An arginine on a short strand, flanked by a second arginine and a leucine, marks the site considered here on large ribosomal subunit protein uL23 from the Terrabacteria group.

Target sequence: MEITEILRRGIITEKTVKLQEQNQYTFEVAKTATKVDIRRAVETLFKVNVTHVNTMRMPGKPRSIRRRGAAPRPVEAREWKKAIVTLKEGQTIDAMKA

The starting design, a helical minibinder of 91 residues: SLERIAVYMIMFIGQIDEYSEEGRRKALKIYRNPNLSEREKAKRLLKLLNRLYRRYKRKLAKKFSKRMRRRIERMYRLVLREIEEEIRANQ

The two are predicted to dock like this:
């Protein structure tokens, strides 16, 4: 899988910023990306060493599609994949810092 | 490198409009174009980055908190610096 297709965005929240204190960085990744793909992408892009990768499937937020002349129709929440990447001690990803 | 720039562009686009496939497709089309030199790709990605940032400032920024707007601006400057360095390296 090409590196340009693996990482979708960095996830920066109060919770994920706290994880950075434990050398853990959180990304939205392609649903088809494996742990090996994610490690390769992060190591190549940020020039760091990844010691561990956790992945999990996340539910999306419920939403409705507005339709012309009709009541809104609910849409299934879009499932997405989150990855938490642990770096070698002493390494950081400055692009991800709040 | 152009690969690094392309990923940074994709992550920036995802940050300002998480469902914007148009921006992502445009960035990848430039990156994957076999008929463009590395310098030409970098210049086109620069134009795209600035167009996206201008649209963000005008239309999207008000949807974000002050903290998130500062982060998005920092991301913009990081991507901009990477592109400018690539252009200089290929002069």
């Amino acid at each position: 899988m090409e590196i340009t297709e693996i990482l979708r965005r960095g996830i920066i929240t109060e919770k994920t910023v706290k994880l950075q204190e434990q050398n853990q960085y959180t990304f939205e990744v392609a649903k088809t990306a494996t742990k090996v793909d994610i490690r390769r992408a992060v190591e190549t892009l940020f020039k760091v060493n990844v010691t561990h990768v956790n992945t999990m499937r996340m539910p999306g937020k419920p939403r409705s599609i507005r339709r012309r002349g009709a009541a809104p129709r609910p849409v299934e929440a879009r499932e997405w994949k989150k990855a938490i990447v642990t770096l070698k001690e002493g390494q950081t990803i400055d692009a991800m810092k709040a | 490198s152009l690969e690094r720039i392309a990923v940074y562009m994709i992550m920036f686009i995802g940050q300002i409009d998480e469902y914007s496939e148009e921006g992502r497709r445009k960035a990848l089309k430039i990156y994957r174009n076999p008929n463009l030199s590395e310098r030409e790709k970098a210049k086109r990605l620069l134009k795209l980055l600035n167009r996206l940032y201008r649209r963000y400032k005008r239309k999207l920024a008000k949807k974000f908190s002050k903290r998130m707007r500062r982060r998005i601006e920092r991301m913009y400057r990081l991507v901009l610096r990477e592109i400018e360095e690539e252009i200089r390296a290929n002069q």

The structures and every effect on binding are computational judgments about a modelled interface, not measurements. Each candidate makes swaps in the parent, the best binder so far, which at first is the starting design. Residues belong to the binder unless marked as the target's.

What does E3→W/R32→V do?

Prediction: Computed binding goes down. On helix 1, W3 keeps the contact with target I3 and adds target T44 and L45. On helix 2, however, valine cannot make R32's salt bridges to target E2 and E5, and L28 leaves target T4. These losses may outweigh the added packing.

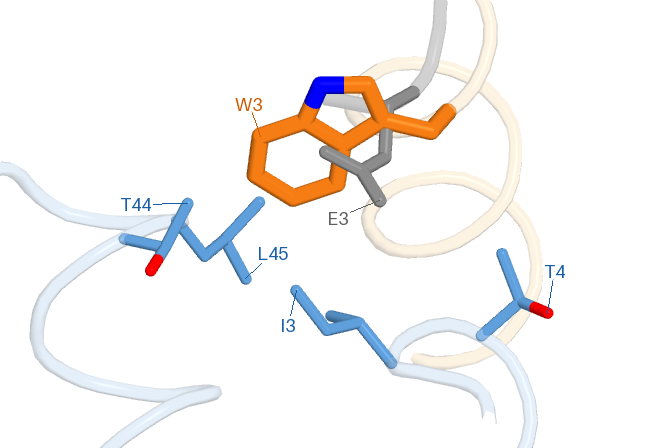
E3→W, with the old side chain gray, the new one orange and target I3, T4, T44 and L45 blue. These views use one predicted model apiece and draw its polar contacts as dashes; only those that persist from model to model count as bonds in the text.

How does E3→A/I10→K fare?

Prediction: This candidate is predicted to weaken binding greatly. A3 lets go of target I3. K10 trades packing against target T4 for backbone hydrogen bonds to target T4 and L7 and contact with target R8. Nearby, V7 and Y8 lose hydrophobic contacts, which the new polar ones apparently cannot replace.

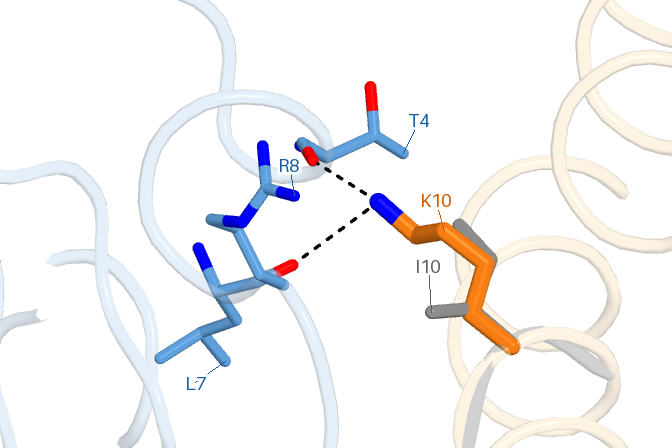
I10→K beside target T4, L7 and R8, with the old binder laid onto the new pose.

What follows from K62→E/R74→N?

Prediction: Computed binding falls. Position 62 has no lasting target contact either way. On helix 4, R74 hydrogen-bonds to the backbone of target K97 and A98, whereas the shorter asparagine only grazes the latter. Y8 and M11 also lose some packing.

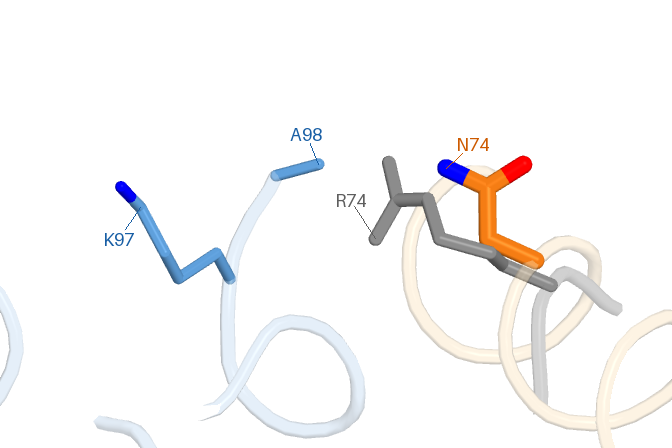
R74→N beside target K97 and A98.

What about Y19→F/R74→E?

Prediction: The pair is predicted to weaken binding. Without its hydroxyl, loop residue 19 no longer rests against target R78. Glutamate cannot donate the hydrogen bonds that R74 gave the target's tail. Q15 gains a bond to the backbone of target G10, seemingly too little to compensate.

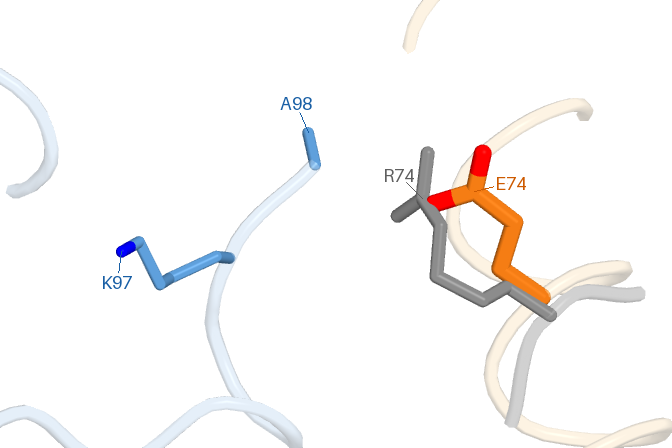
R74→E near target K97 and A98.

How does Y8→M/Y31→S compare with the parent?

Prediction: Computed binding drops. M8 still meets target L45 but loses target F46, and the small S31 no longer reaches target T4. Both swaps remove an aromatic ring from the interface, so either could be responsible.

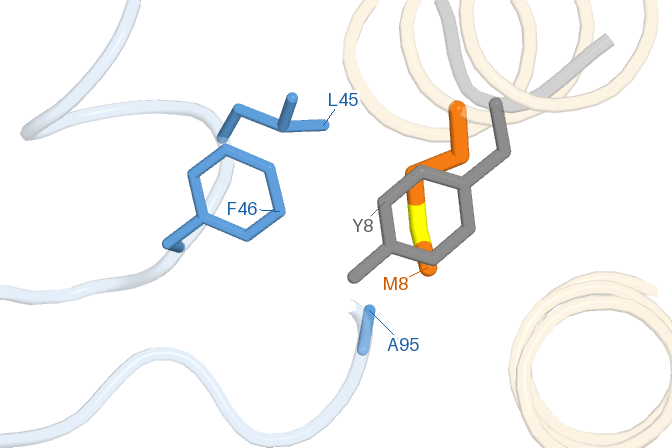
Y8→M with target L45, F46 and A95.

What happens with V7→P/M11→V/R74→W?

Prediction: These swaps are expected to weaken binding. P7 loses target L7 and L45, the shorter V11 loses target F27 and F46, and W74 only brushes target K97. The binder shifts, and R4 parts from target L45. Proline, which lacks a backbone hydrogen-bond donor, may also disturb helix 1.

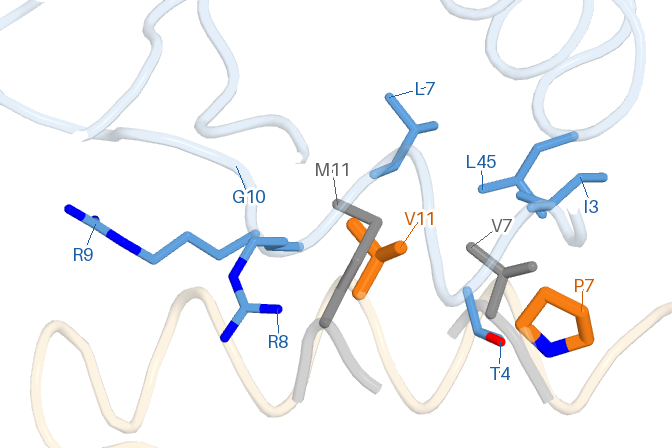
M11→V and V7→P among target I3, T4, L7, R9 and L45.

Where does Y8→R/I10→H/L28→H lead?

Prediction: Computed binding goes down. R8 of the binder keeps target L45 but gives up target F46. The two histidines only skim target T4, where isoleucine and leucine had packed. More polar side chains seem a poorer fit here, despite new backbone hydrogen bonds from R24 and R71.

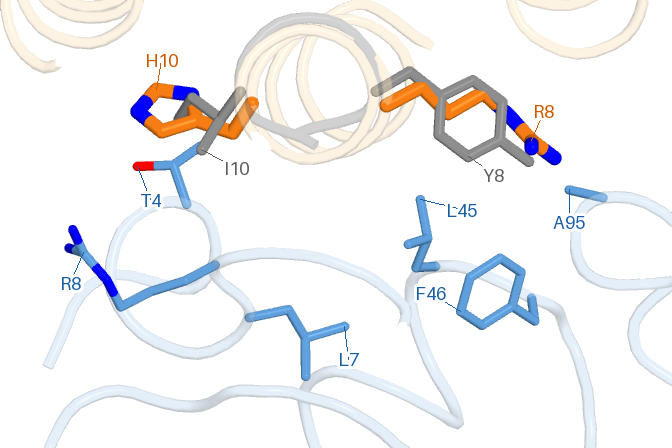
I10→H and Y8→R with target T4, L7, R8, L45 and F46.

What is the effect of E21→W/R74→W?

Prediction: Binding is predicted to weaken. W21 lies against target R8 in place of a salt bridge, and W74 lies against target D94 and A95 in place of backbone hydrogen bonds. Added bulk apparently does not repay the lost polar pairing.

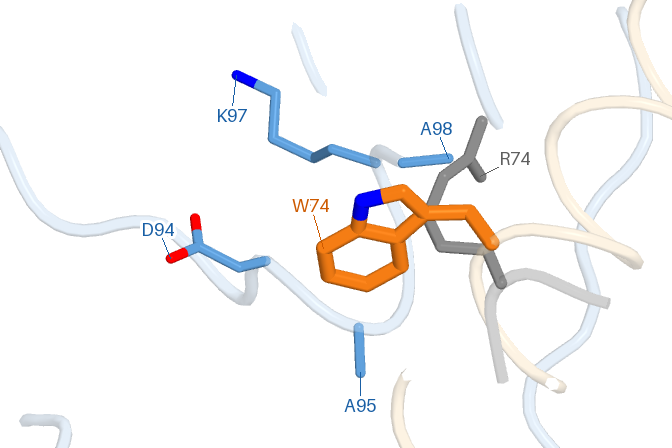
R74→W beside target D94, A95, K97 and A98.

How does I10→T/R32→E turn out?

Prediction: Computed binding falls sharply. Reversing the charge at 32 removes the salt bridges to target E2 and E5 and may repel them. T10 finds the backbone of target R8, but V7, Y8 and M11 lose target I3, L45 and L7, respectively.

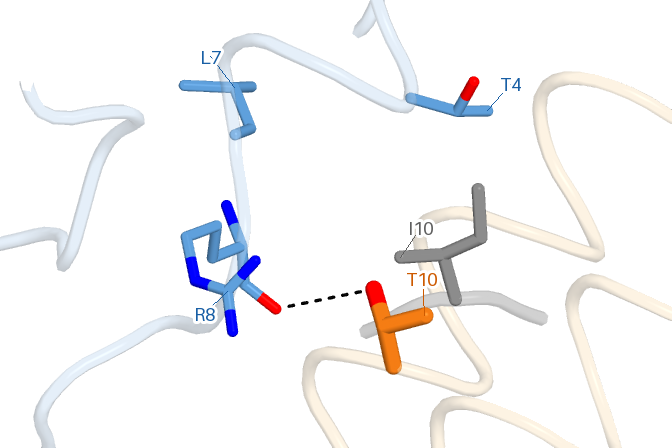
I10→T beside target T4, L7 and R8.

What comes of R4→L/E21→V/R24→N?

Prediction: This candidate is predicted to weaken binding substantially. L4 still touches target L45 but cannot hydrogen-bond to its backbone as arginine did. N24 removes a positive charge from beside target R8, which might help alone, but V21 removes the salt bridge to that same residue.

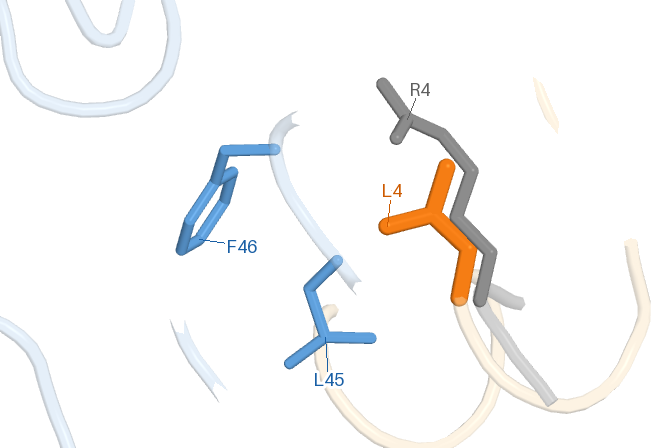
R4→L next to target L45 and F46.

What does Y8→L/G14→D/R74→K do?

Prediction: Computed binding goes far down. Leucine at 8 scarcely reaches target L45 and F46, and K74 keeps arginine's charge without its backbone hydrogen bonds. D14 gains contact with target R9, while M11 loses target L7. No single swap can be assigned the blame.

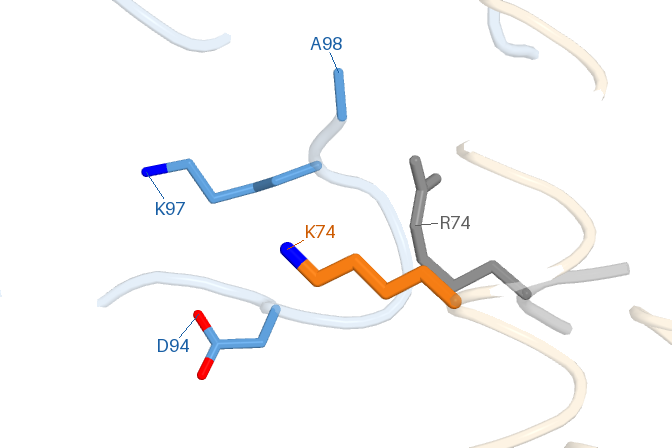
R74→K near target D94, K97 and A98.

How does M68→N/R71→I fare?

Prediction: The pair is predicted to strengthen binding greatly, and this candidate becomes the parent. Where M68 only grazed target I12, N68 packs against it and hydrogen-bonds to its backbone. I71 keeps target I12 and adds target M96, K97 and A98, while Q15 bonds to the backbone of target G10. A branched hydrophobic side chain plausibly fits well between the target's loop and tail, though neither swap is tested alone.

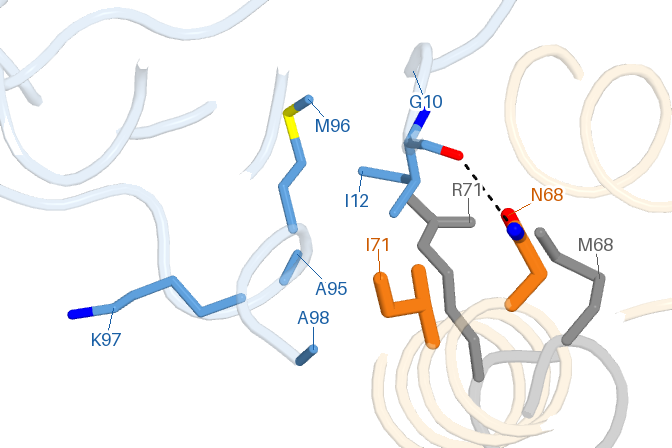
R71→I and M68→N with target G10, I12, M96, K97 and A98.

What happens with Y19→F/R74→N?

Prediction: Computed binding drops steeply. F19 keeps the parent's contact with target R63, and N74 keeps backbone bonds to target D94 and K97, losing only target A95. Elsewhere, R24 loses its bond to the backbone of target R8, and helix 1 exchanges some contacts. These modest changes do not explain so large a drop.

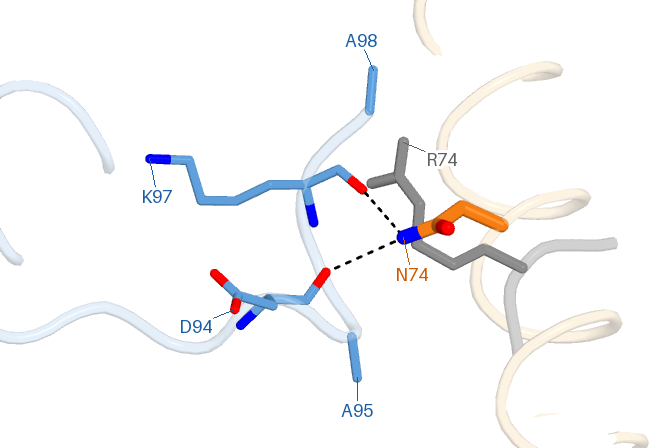
R74→N with target D94, A95, K97 and A98.

What about G14→Y/R67→K?

Prediction: Binding is expected to weaken markedly. Y14 packs against target R8 and hydrogen-bonds to it, but Q15 and R24 lose their bonds to the target backbone, perhaps through crowding. K67 makes only glancing contacts, whereas R67 lay along target I12, V17 and A98.

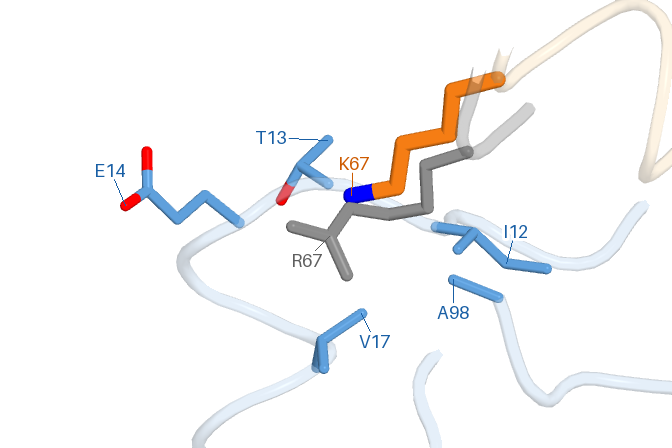
R67→K among target I12, T13, E14, V17 and A98.

Where does M11→F/Q15→L/R67→K lead?

Prediction: Computed binding goes down. F11 retains most of methionine's partners, exchanging target L7 for target G10. L15 cannot make glutamine's hydrogen bond, K67 moves to target E14, and N68 loses its bond to target I12. Both candidates with K67 give up R67's packing, hinting that charge alone is not enough there.

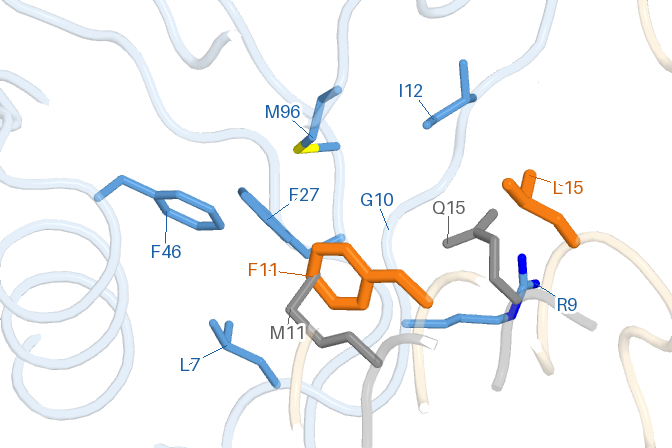
M11→F and Q15→L with target L7, R9, G10, I12, F27 and F46.

What follows from K63→R/M75→Q/L78→I?

Prediction: Computed binding goes up, and all three swaps pass into the new parent. M75 hardly met target A95, while Q75 packs against it and hydrogen-bonds to its backbone. I78 keeps leucine's contact with that alanine, and binder position 63 stays off the interface. The glutamine amide is a plausible but unisolated source of the gain, which comes even though N68 loses its backbone bond.

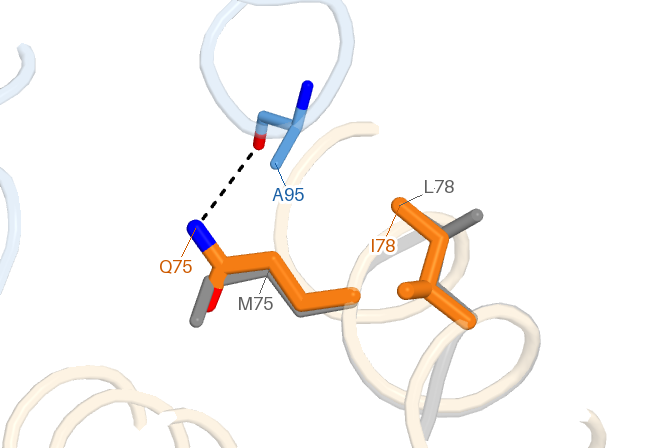
M75→Q and L78→I beside target A95.

How does I10→V/R24→N/Y31→F compare with the parent?

Prediction: These swaps are predicted to weaken binding. Position 10 touches the target only lightly before and after. N24 gives up packing and a backbone bond at target R8, and F31 loosens from target T4. R24's contacts may be worth the cost of placing like charges together.

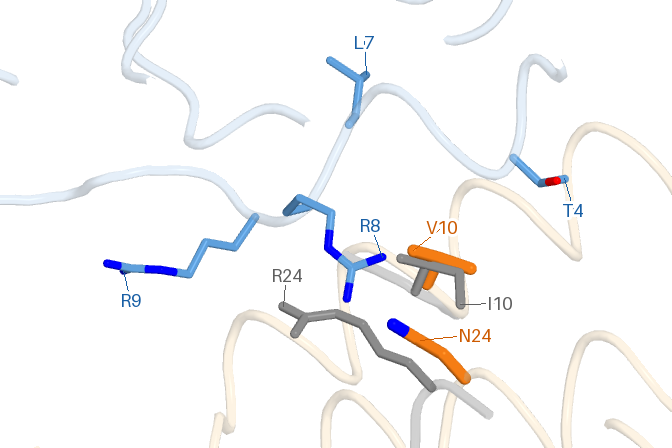
I10→V and R24→N near target T4, L7, R8 and R9.

What is the effect of K47→R/R74→N?

Prediction: Computed binding is about unchanged, and the parent stays. Binder position 47 has no stable target contact. N74 loses target A95 but bonds to the backbone of target D94 and K97 instead of target K97 and A98. Arginine thus seems dispensable at 74 in this parent, possibly because Q75 now also holds the tail.

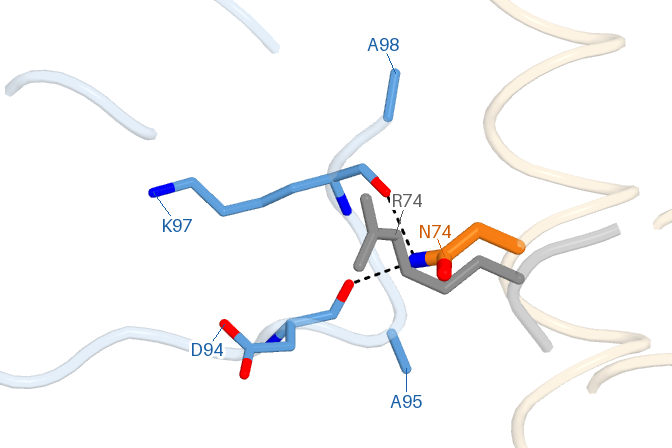
R74→N beside target D94, A95, K97 and A98.

What comes of E3→P/E84→L?

Prediction: Computed binding holds roughly level, so the parent is kept. P3 loses target I3 and only brushes target T4, while position 84 makes no lasting contact in either form. E3's packing appears to contribute little, and proline is often tolerated near the start of a helix.

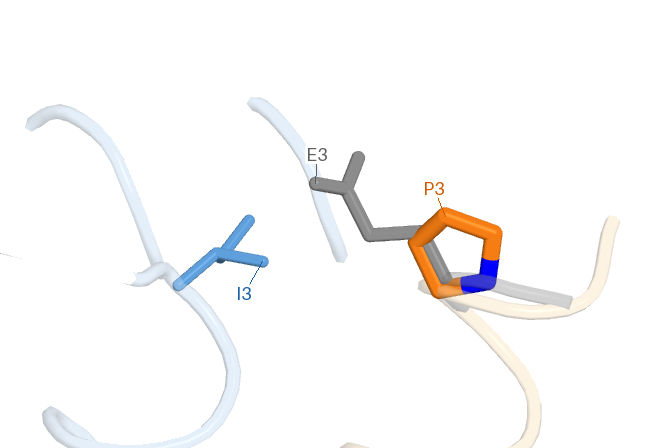
E3→P next to target I3.

The best design overall carries K63→R/M68→N/R71→I/M75→Q/L78→I. Its interface is modelled with confidence, and it is predicted to bind far more strongly than the starting design.

Final sequence: SLERIAVYMIMFIGQIDEYSEEGRRKALKIYRNPNLSEREKAKRLLKLLNRLYRRYKRKLAKRFSKRNRRIIERQYRIVLREIEEEIRANQ

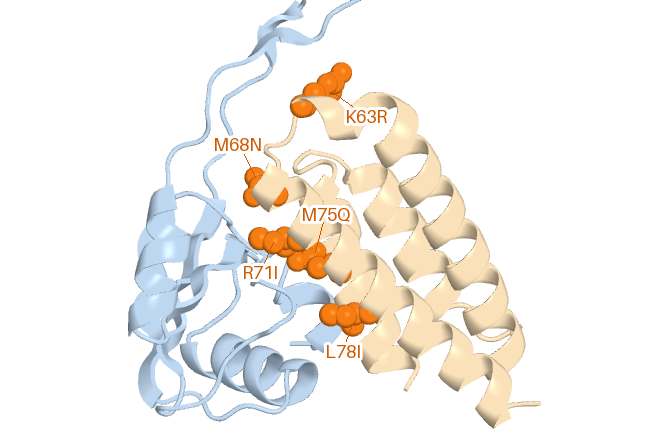
The final complex, with the target pale blue, the binder pale orange and side chains that differ from the start as orange spheres.

For this target, the predictions favor hydrophobic packing bordered by hydrogen bonds to exposed backbone. On helix 1, that means a compact V7, an aromatic Y8 and a long, flexible M11 over target I3, L7, F27, L45 and F46, with the donors R4 and Q15 reaching the backbone of target L45 and G10. On helix 2, they favor complementary charges, E21 for target R8 and R32 for target E2 and E5, along with R24 at the backbone of target R8 and L28 and Y31 against target T4.

On helix 4, the favored arrangement is a branched hydrophobic residue at 71 between target I12 and the tail, amides at 68 and 75 facing target I12 and A95, and arginine at 67. Positions 3 and 74 look more forgiving once these are in place. Because the swaps come in groups, the warnings are inferences: avoid removing the ring at 8, putting polar residues at 10, enlarging G14, dropping the hydroxyl of Y19 or breaking the salt bridges of helix 2.